The difficulty with this site is that it is greasy and charged at once. The target is a Fis family transcriptional regulator from Caballeronia. Its helices offer a hydrophobic surface (I38, Y42, L67, L71, L116, F119), but acids sit all around it (E39, E64, E68, E75, E117), and a nearby loop adds R78 and W80. A binder has to cover the grease without leaving the charges unanswered.

Target sequence: MLLPLPLSAARNVALSNHLTFAACRAGAESAYLVNGLIELVYVTYFVQDAGYGQTDVIIYGRAEAALERCLQRAETERIWTVDAAELPLFQAVLQEADRQLAGAPRYVHLEAREKLERFAASGRGSPLMSAARGQ

The binder is an 86-residue minibinder, and its helix 1 supplies most of the contacts.

Starting binder sequence: MKRLTIREILFGNQLFKLIEKVVEYGDLKSPSFAREVEFFIERIETPTDRKSVKRAIRQLKSFLKNRKGFRKVYKKLDKFEKILDD

Predicted complex (target, then binder):
């Protein structure tokens, strides 16, 4: 199955990603927005790992580290924000996600979601740590 | 208070998307029930605090216990709780 995502589905995902990033850029404090960035980073990495992406793999590792710092701040300071210095990492991932929504087949997106679900359930270490270290 | 890992947050995100679809379906059949489920979802934050998330899961499980059509959601909530227990 090599067909791309239906146009309406691709637009909805792109809209959601961009709204999340814009709110974070504006300084909105929300666990919901941070959770959205987490999902964006991992889905985008899995699609790229499947052969659809041109972003330097270290960007994903750095984005994961930034998310870990954000979660630590939320735990210790009860503040759910993304540091302004970290925004370029998420912007780079967002740009890659836009390319993937336009160019990667639907089955690749579905398989990436399956990989994310398996990672979430598995107890295994982050694939992004290995990718960053191996590059 | 021990925070949730990124993996646990990702699991929760997928589960809450499933619950949202169930709420939409319930609104079509029983708007009052759909509003009650939405009330629990709105009270459930996605905090870094593992204890608070486990409490919210138990509350939602109790509300959905023995309700027809929610067995799959109930089982996923149970799985999430177990994942959070380590």
């Amino acid at each position: 199955m090599l067909l791309p995502l239906p146009l309406s589905a691709a637009r909805n995902v792109a809209l959601s990603n961009h709204l999340t990033f814009a709110a974070c850029r504006a300084g909105a404090e929300s666990a919901y927005l941070v959770n959205g960035l987490i999902e964006l980073v991992y889905v985008t990495y899995f699609v790229q790992d499947a052969g659809y992406g041109q972003t330097d793999v270290i960007i994903y590792g750095r984005a994961e580290a930034a998310l870990e710092r954000c979660l630590q701040r939320a735990e210790t300071e009860r503040i759910w924000t993304v540091d302004a210095a970290e925004l370029p990492l998420f912007q780079a991932v967002l740009q890659e996600a836009d390319r993937q929504l336009a160019g990667a087949p639907r089955y690749v997106h579905l398989e990436a979601r399956e990989k994310l679900e398996r990672f979430a359930a598995s107890g295994r270490g982050s694939p992004l740590m290995s990718a960053a270290r191996g590059q | 208070m021990k925070r949730l890992t990124i993996r646990e947050i990702l699991f929760g995100n997928q589960l809450f998307k499933l619950i949202e679809k169930v709420v939409e379906y319930g609104d079509l059949k029983s708007p009052s029930f759909a509003r009650e489920v939405e009330f629990f979802i709105e009270r459930i934050e996605t905090p870094t605090d593992r204890k608070s998330v486990k409490r919210a899961i138990r509350q939602l499980k109790s509300f959905l216990k023995n309700r027809k059509g929610f067995r799959k959601v109930y089982k996923k909530l149970d799985k999430f709780e177990k994942i959070l227990d380590d």

All structures here are computed models, and whether a change helps or hurts binding is likewise a computed prediction that no experiment has checked. "The template" means the best design so far, and each step is compared with it.

Step 1: R3A, R7Y, K17L

Against the template, the R3A/R7Y/K17L variant loses on predicted affinity, by a wide margin, so the template stays. In the template, binder R3 (N-terminal loop) forms salt bridges with target E68 and E75, and K17 (helix 1) forms one with E39. The side chain of R7, also on helix 1, hydrogen-bonds to the target backbone at F119 and R124. The variant has no reliable modelled pose, so its new contacts can't be read. A likely reason is that three positive charges disappear beside an acidic surface.

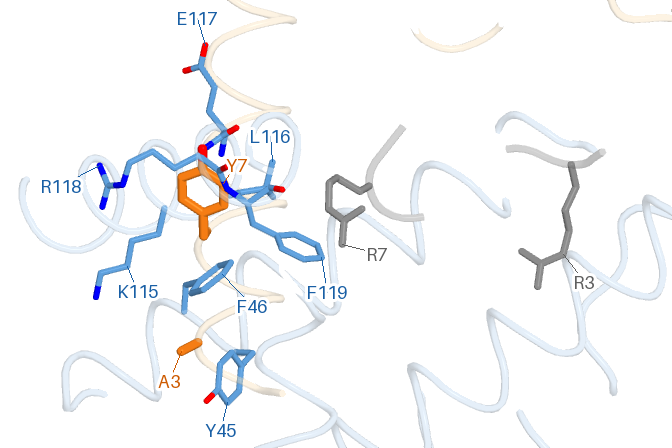
Close-up of R7Y and R3A, laid onto the earlier design's pose, with old side chains gray, new ones orange and target residues blue, including E117, R118 and F119. These views use one predicted model apiece and draw its polar contacts as dashes; some don't hold up in repeat predictions, and the text doesn't count them.

Step 2: M1F, I9R, I83V

Basically, M1F, I9R and I83V together push predicted binding downward, and the template is kept. I9 sits on helix 1 against target N35, I38 and L71. M1, in the loop, only grazes E75, and I83, on helix 4, only grazes A121. The model gives no dependable placement for the variant. I9R may be the costly part, since it brings a charge to a largely greasy contact, but the three substitutions are not separated.

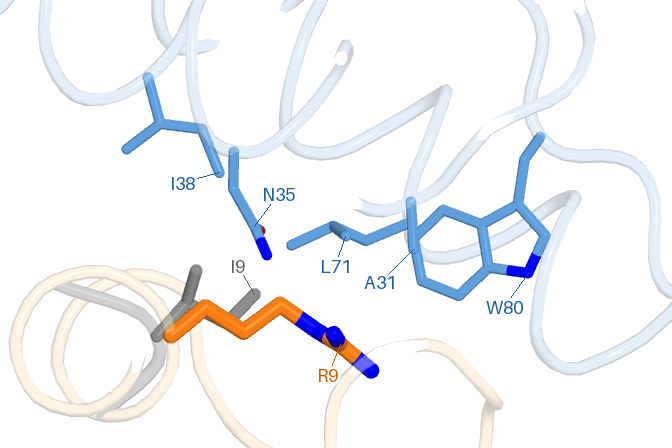
Close-up of I9R with target residues A31, N35, I38, L71 and W80.

Step 3: M1L, K2L, R7L

As a result of M1L, K2L and R7L, much of the predicted affinity toward the target is lost. The template carries on unchanged. M1 and K2 both lie loosely near target E75, while R7 packs on F119, A120 and G123 as well as making its backbone hydrogen bonds. No trustworthy pose comes out for the variant. Leucine can't replace the hydrogen bonds of R7 or the positive charge of K2, which plausibly contributes.

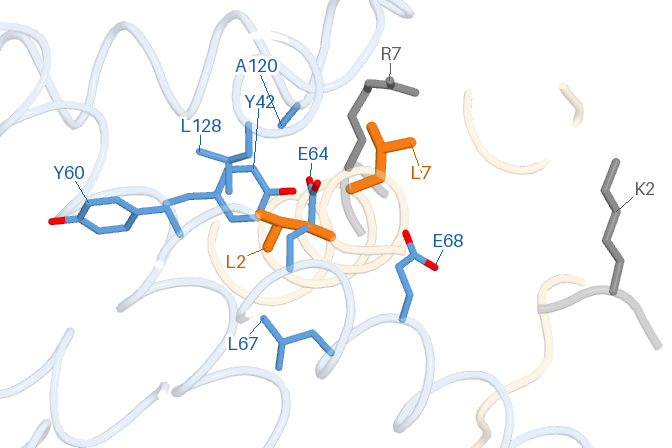
Close-up of R7L and K2L, laid onto the earlier design's pose, with target residues including Y42, E64, L67, E68 and A120.

Step 4: R3K, T48A

The R3K/T48A variant is predicted to bind the target worse, so neither substitution is kept. R3 holds E68 and E75 through salt bridges, packs on L71, and uses its own backbone to hydrogen-bond to E75. T48, in a loop further along the binder, packs on target W80. The variant's pose is too uncertain to show what replaces these contacts. Lysine keeps the charge, so charge loss can't be the explanation; alanine does offer W80 a smaller side chain than threonine.

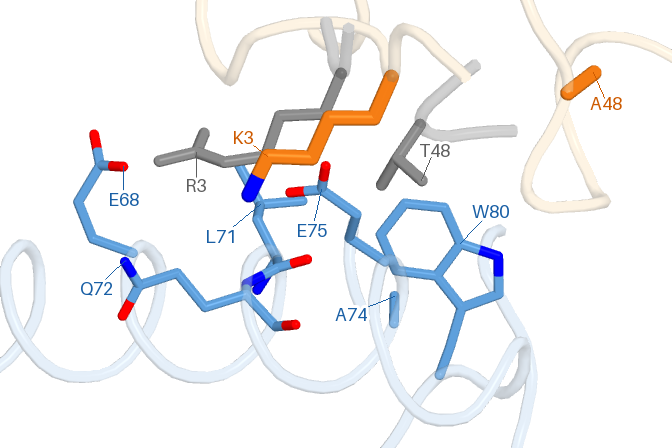
Close-up of R3K and T48A with target residues E68, L71, Q72, A74, E75 and W80.

Step 5: I6Y, I9H, N13Q

The I6Y/I9H/N13Q variant's affinity probably sinks far below the template's, and the template stands. All three positions are on helix 1. I6 packs on target I38, Y42, E68 and L71, I9 covers N35, I38 and L71, and N13 lies lightly against N35 and E39. The model can't place the variant with confidence. Tyrosine and histidine are both more polar than isoleucine, which may suit the greasy I38 and L71 poorly.

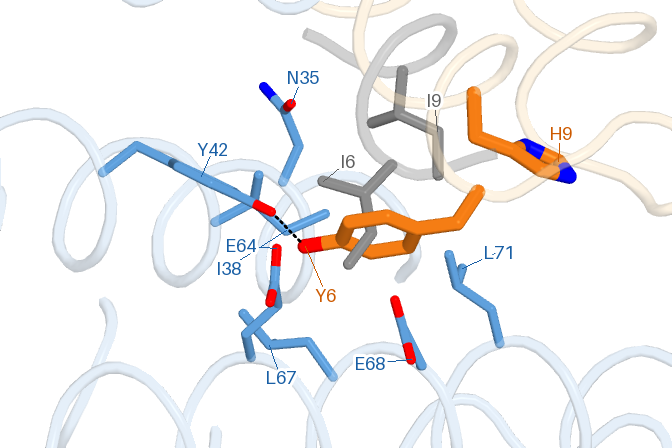
Close-up of I6Y and I9H with target residues N35, I38, Y42, E64, L67, E68 and L71.

Step 6: M1N, I9Y, N13L

Per the model, M1N, I9Y and N13L together probably impair recognition of the target severely. The next step starts from the same template. I9 is again the residue with real packing, on target N35, I38 and L71, while M1 and N13 make only light contact. With no firm pose to inspect, the cause stays open. One possibility is that tyrosine is too large for the space isoleucine fills, and N13L also puts a greasy side chain near polar N35 and E39.

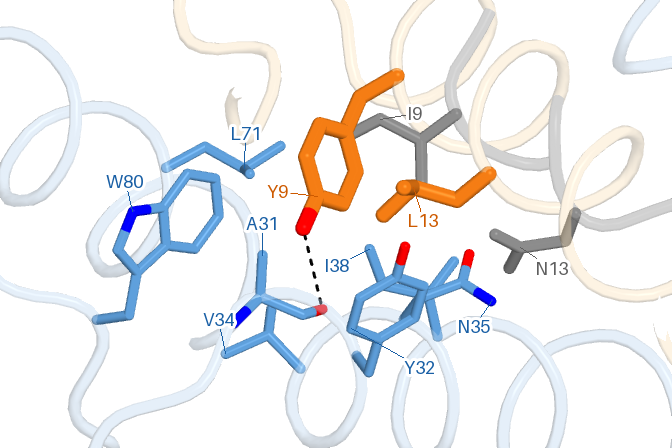
Close-up of I9Y and N13L with target residues A31, Y32, V34, N35, I38, L71 and W80.

Step 7: I9Q, F11V, Q14R

Against the template, the I9Q/F11V/Q14R variant loses on predicted affinity and is set aside. On helix 1, I9 packs on target N35, I38 and L71, F11 packs on A120 and A121, and Q14 sits loosely by E39 and L116. The variant's modelled pose isn't reliable. Two greasy contacts are weakened on paper, one by a polar side chain and one by a smaller one, and that may outweigh any benefit of an arginine near E39.

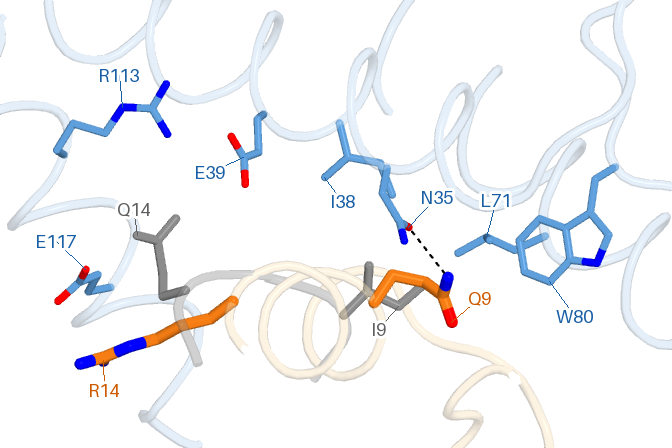
Close-up of I9Q and Q14R with target residues N35, I38, E39, L71, W80, R113 and E117.

Step 8: I6P, Y25K, P47S

Basically, I6P, Y25K and P47S push predicted binding nowhere: the variant ranks about level, and the template is retained. P6 still packs on target I38, Y42, E68 and L71, as I6 does. Residue 25 has no steady target contact before or after, and residue 47, in a loop, only brushes W80 either way. R3 loses its salt bridges with E68 and E75 but gains packing on Q72. The preserved greasy contact at position 6 may help explain the tie.

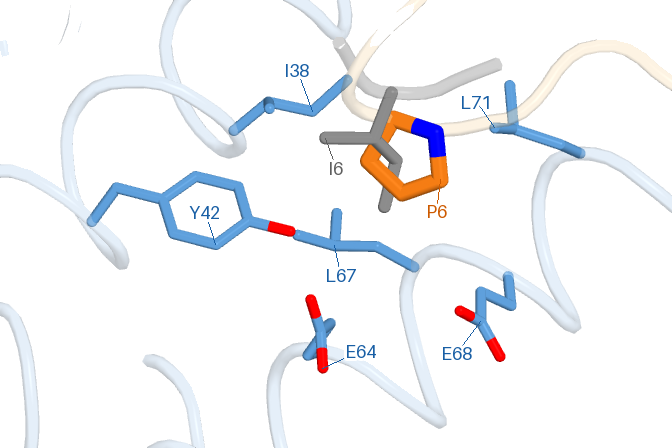
Close-up of I6P with target residues I38, Y42, E64, L67, E68 and L71.

Step 9: R3K, L10A, F11W

As a result of R3K, L10A and F11W, predicted affinity toward the target is lost on a large scale, so the template remains. L10, on helix 1, packs on target I38, E39, Y42, L116 and F119, and its neighbor F11 packs on A120 and A121. R3 has its salt bridges with E68 and E75. The variant yields no pose worth reading. L10A removes much of a greasy side chain from a broad contact, a plausible but unisolated cause.

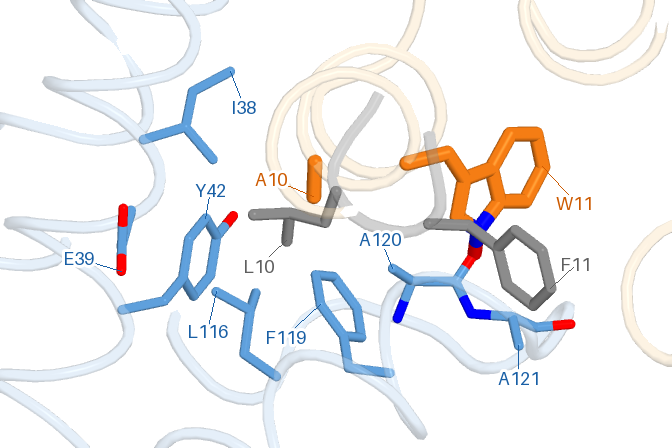
Close-up of L10A and F11W with target residues I38, E39, Y42, L116, F119, A120 and A121.

Step 10: L10Y, N13Y

The L10Y/N13Y variant is predicted to bind the target far worse, and the template holds. L10 is the helix 1 leucine surrounded by target I38, E39, Y42, L116 and F119; N13 only skims N35 and E39. Again the model has no settled pose. Two bulky aromatic rings replace smaller side chains, so crowding is a reasonable guess, though which ring matters more is unknown.

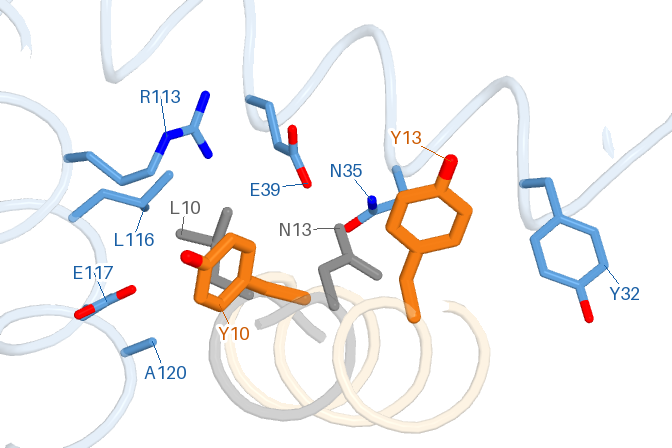
Close-up of L10Y and N13Y with target residues Y32, N35, E39, R113, L116, E117 and A120.

Step 11: I9V, F16V

The I9V/F16V variant's affinity probably rises above the template's, and it becomes the new template. V9 packs on target L71 and W80, where I9 packed on N35, I38 and L71. Residue 16, also on helix 1, has no steady target contact in either model. Elsewhere, I6 gains L67, R7 gains S122 and L10 gains A120, while R3 loses its salt bridge with E68. The contacts don't single out a cause; valine does keep position 9 greasy.

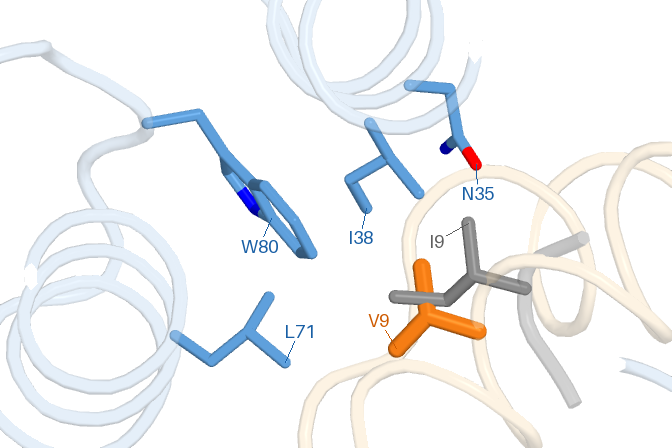
Close-up of I9V with target residues N35, I38, L71 and W80.

Step 12: I6L, R7G, L18A

Per the model, I6L, R7G and L18A together probably enhance recognition of the target, and all three are carried forward. L6 keeps the packing of I6 on target I38, Y42, L67, E68 and L71. G7 gives up the packing of R7 and its hydrogen bond to the backbone of S122, leaving only a light touch on F119 and A120. Residue 18 has no steady target contact. V9 regains I38, and L10 gains E39 and Y42. The improvement may come from this greasy packing, but no single substitution can claim it.

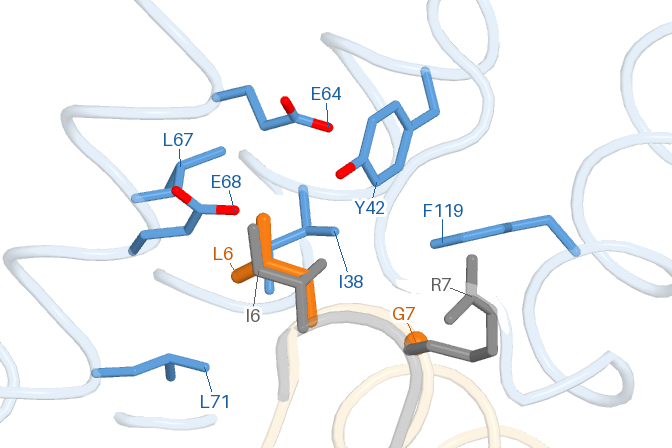
Close-up of I6L and R7G with target residues I38, Y42, E64, L67, E68, L71 and F119.

Step 13: L6F, L10M, N13R

Against the template, the L6F/L10M/N13R variant loses heavily on predicted affinity, and the template is unchanged. L6 and L10 are the two helix 1 leucines on the greasy surface, sharing target I38 and Y42, and N13 packs on N35. The variant has no clear modelled pose. Both leucine replacements are still hydrophobic, so polarity doesn't explain the drop at those positions; shape might.

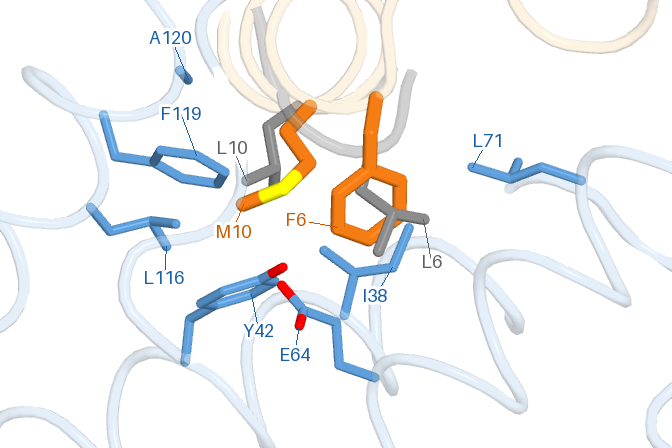
Close-up of L6F and L10M with target residues I38, Y42, E64, L71, L116, F119 and A120.

Step 14: G7I, V9R, Q14Y

Basically, G7I, V9R and Q14Y push predicted binding downward, so the template keeps its place. Here the pose is readable, and it looks busier. I7 packs on target Y42, F119, A120 and P127, and Y14 hydrogen-bonds to E39 and packs on E117 and A120. R9 packs on L71 and W80 but gives up I38, and L10 loses F119. More contacts don't mean a better prediction here; a charge at greasy position 9 may be part of the cost.

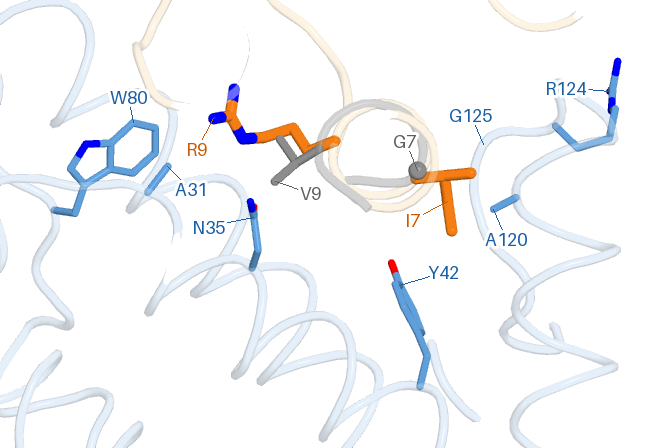
Close-up of G7I and V9R with target residues A31, N35, Y42, W80, A120, R124 and G125.

Step 15: I44L, E45A, P47A

As a result of I44L, E45A and P47A, predicted affinity toward the target is gained, and this variant is the new template. On helix 2, A45 packs on target Y32, which E45 only grazed, while residue 44 has no steady target contact. A47, in the loop, touches W80 more lightly than P47 did. Nearby, E42 gains a hydrogen bond to Y32, N13 gains one to N35, and the backbone of T46 gains one to W80. Swapping a charge for a small greasy side chain beside aromatic Y32 may help.

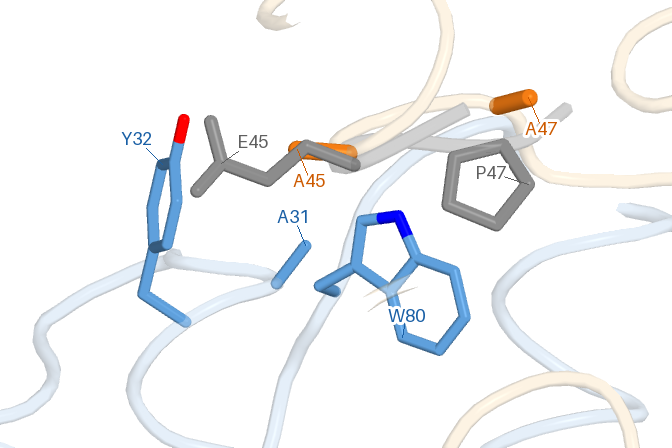
Close-up of E45A and P47A with target residues A31, Y32 and W80.

Step 16: R50T, S52E, K79N

The R50T/S52E/K79N variant is predicted to bind the target far worse, and the template stays. On helix 3, E52 forms a salt bridge with target R78, but D49 loses the one it had with the same residue. Residue 50 makes no steady target contact in either model, and N79, on helix 4, no longer brushes A121. N13 also loses its hydrogen bond to N35. The charge pairing looks more like an exchange than a gain, yet that alone doesn't explain so large a drop.

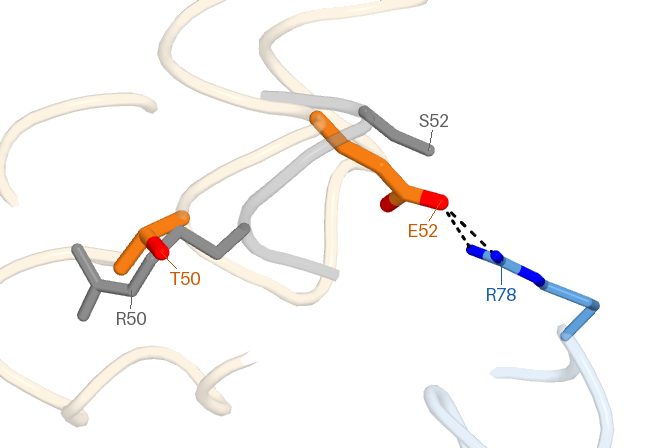
Close-up of S52E and R50T with target residue R78.

Step 17: F11L, N13F

The F11L/N13F variant's affinity probably stays level with the template's, so the template is not replaced. L11 keeps target A120 but drops A121. F13 gives up the hydrogen bond of N13 to N35 and packs on A31, Y32 and N35 instead, and L10 gains A120. The aromatic contact with Y32 may offset the lost hydrogen bond.

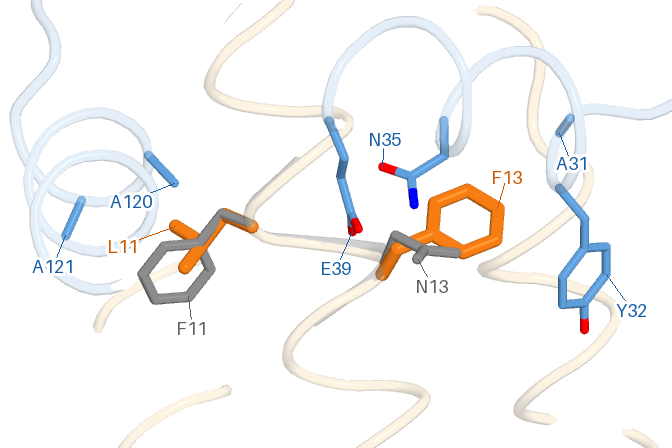
Close-up of N13F and F11L with target residues A31, Y32, N35, E39, A120 and A121.

The best design overall is therefore the template set at step 15. It is predicted to be far better than the start and carries I6L, R7G, I9V, F16V, L18A, I44L, E45A and P47A.

Final binder sequence: MKRLTLGEVLFGNQLVKAIEKVVEYGDLKSPSFAREVEFFIERLATATDRKSVKRAIRQLKSFLKNRKGFRKVYKKLDKFEKILDD

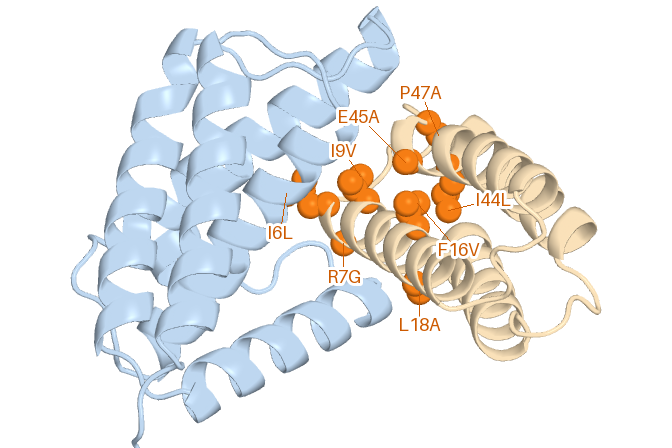
The whole final complex, target pale blue and binder pale orange, with the side chains that differ from the start shown as orange spheres.

What this target wants from a binder

The predictions favor a greasy helix 1 with polar residues at its edges. Position 6 does best as leucine or isoleucine; proline tied, while tyrosine and phenylalanine appeared only in large losses. Position 9 favors valine or isoleucine, since every variant with arginine, histidine, tyrosine or glutamine there fell. Position 10 favors leucine: alanine, tyrosine and methionine all came with large losses. Position 11 accepts phenylalanine or leucine, and its valine and tryptophan variants lost.

Around that core, R3 pairs with target E75 and K17 with E39. Variants that changed either one scored worse, even with lysine at position 3. Position 7 tolerates glycine, while tyrosine, leucine and isoleucine there came with losses. Asparagine or phenylalanine suits position 13. Near the loop, a small alanine at 45 sits well against Y32, and D49 answers R78.

Avoid charged or polar side chains at position 9, bulky aromatics at 6 and 10, and rearranging the charges around R78 without a clear reason. Nearly all these substitutions were tried in groups, so treat each position's lesson as a lead to test one at a time.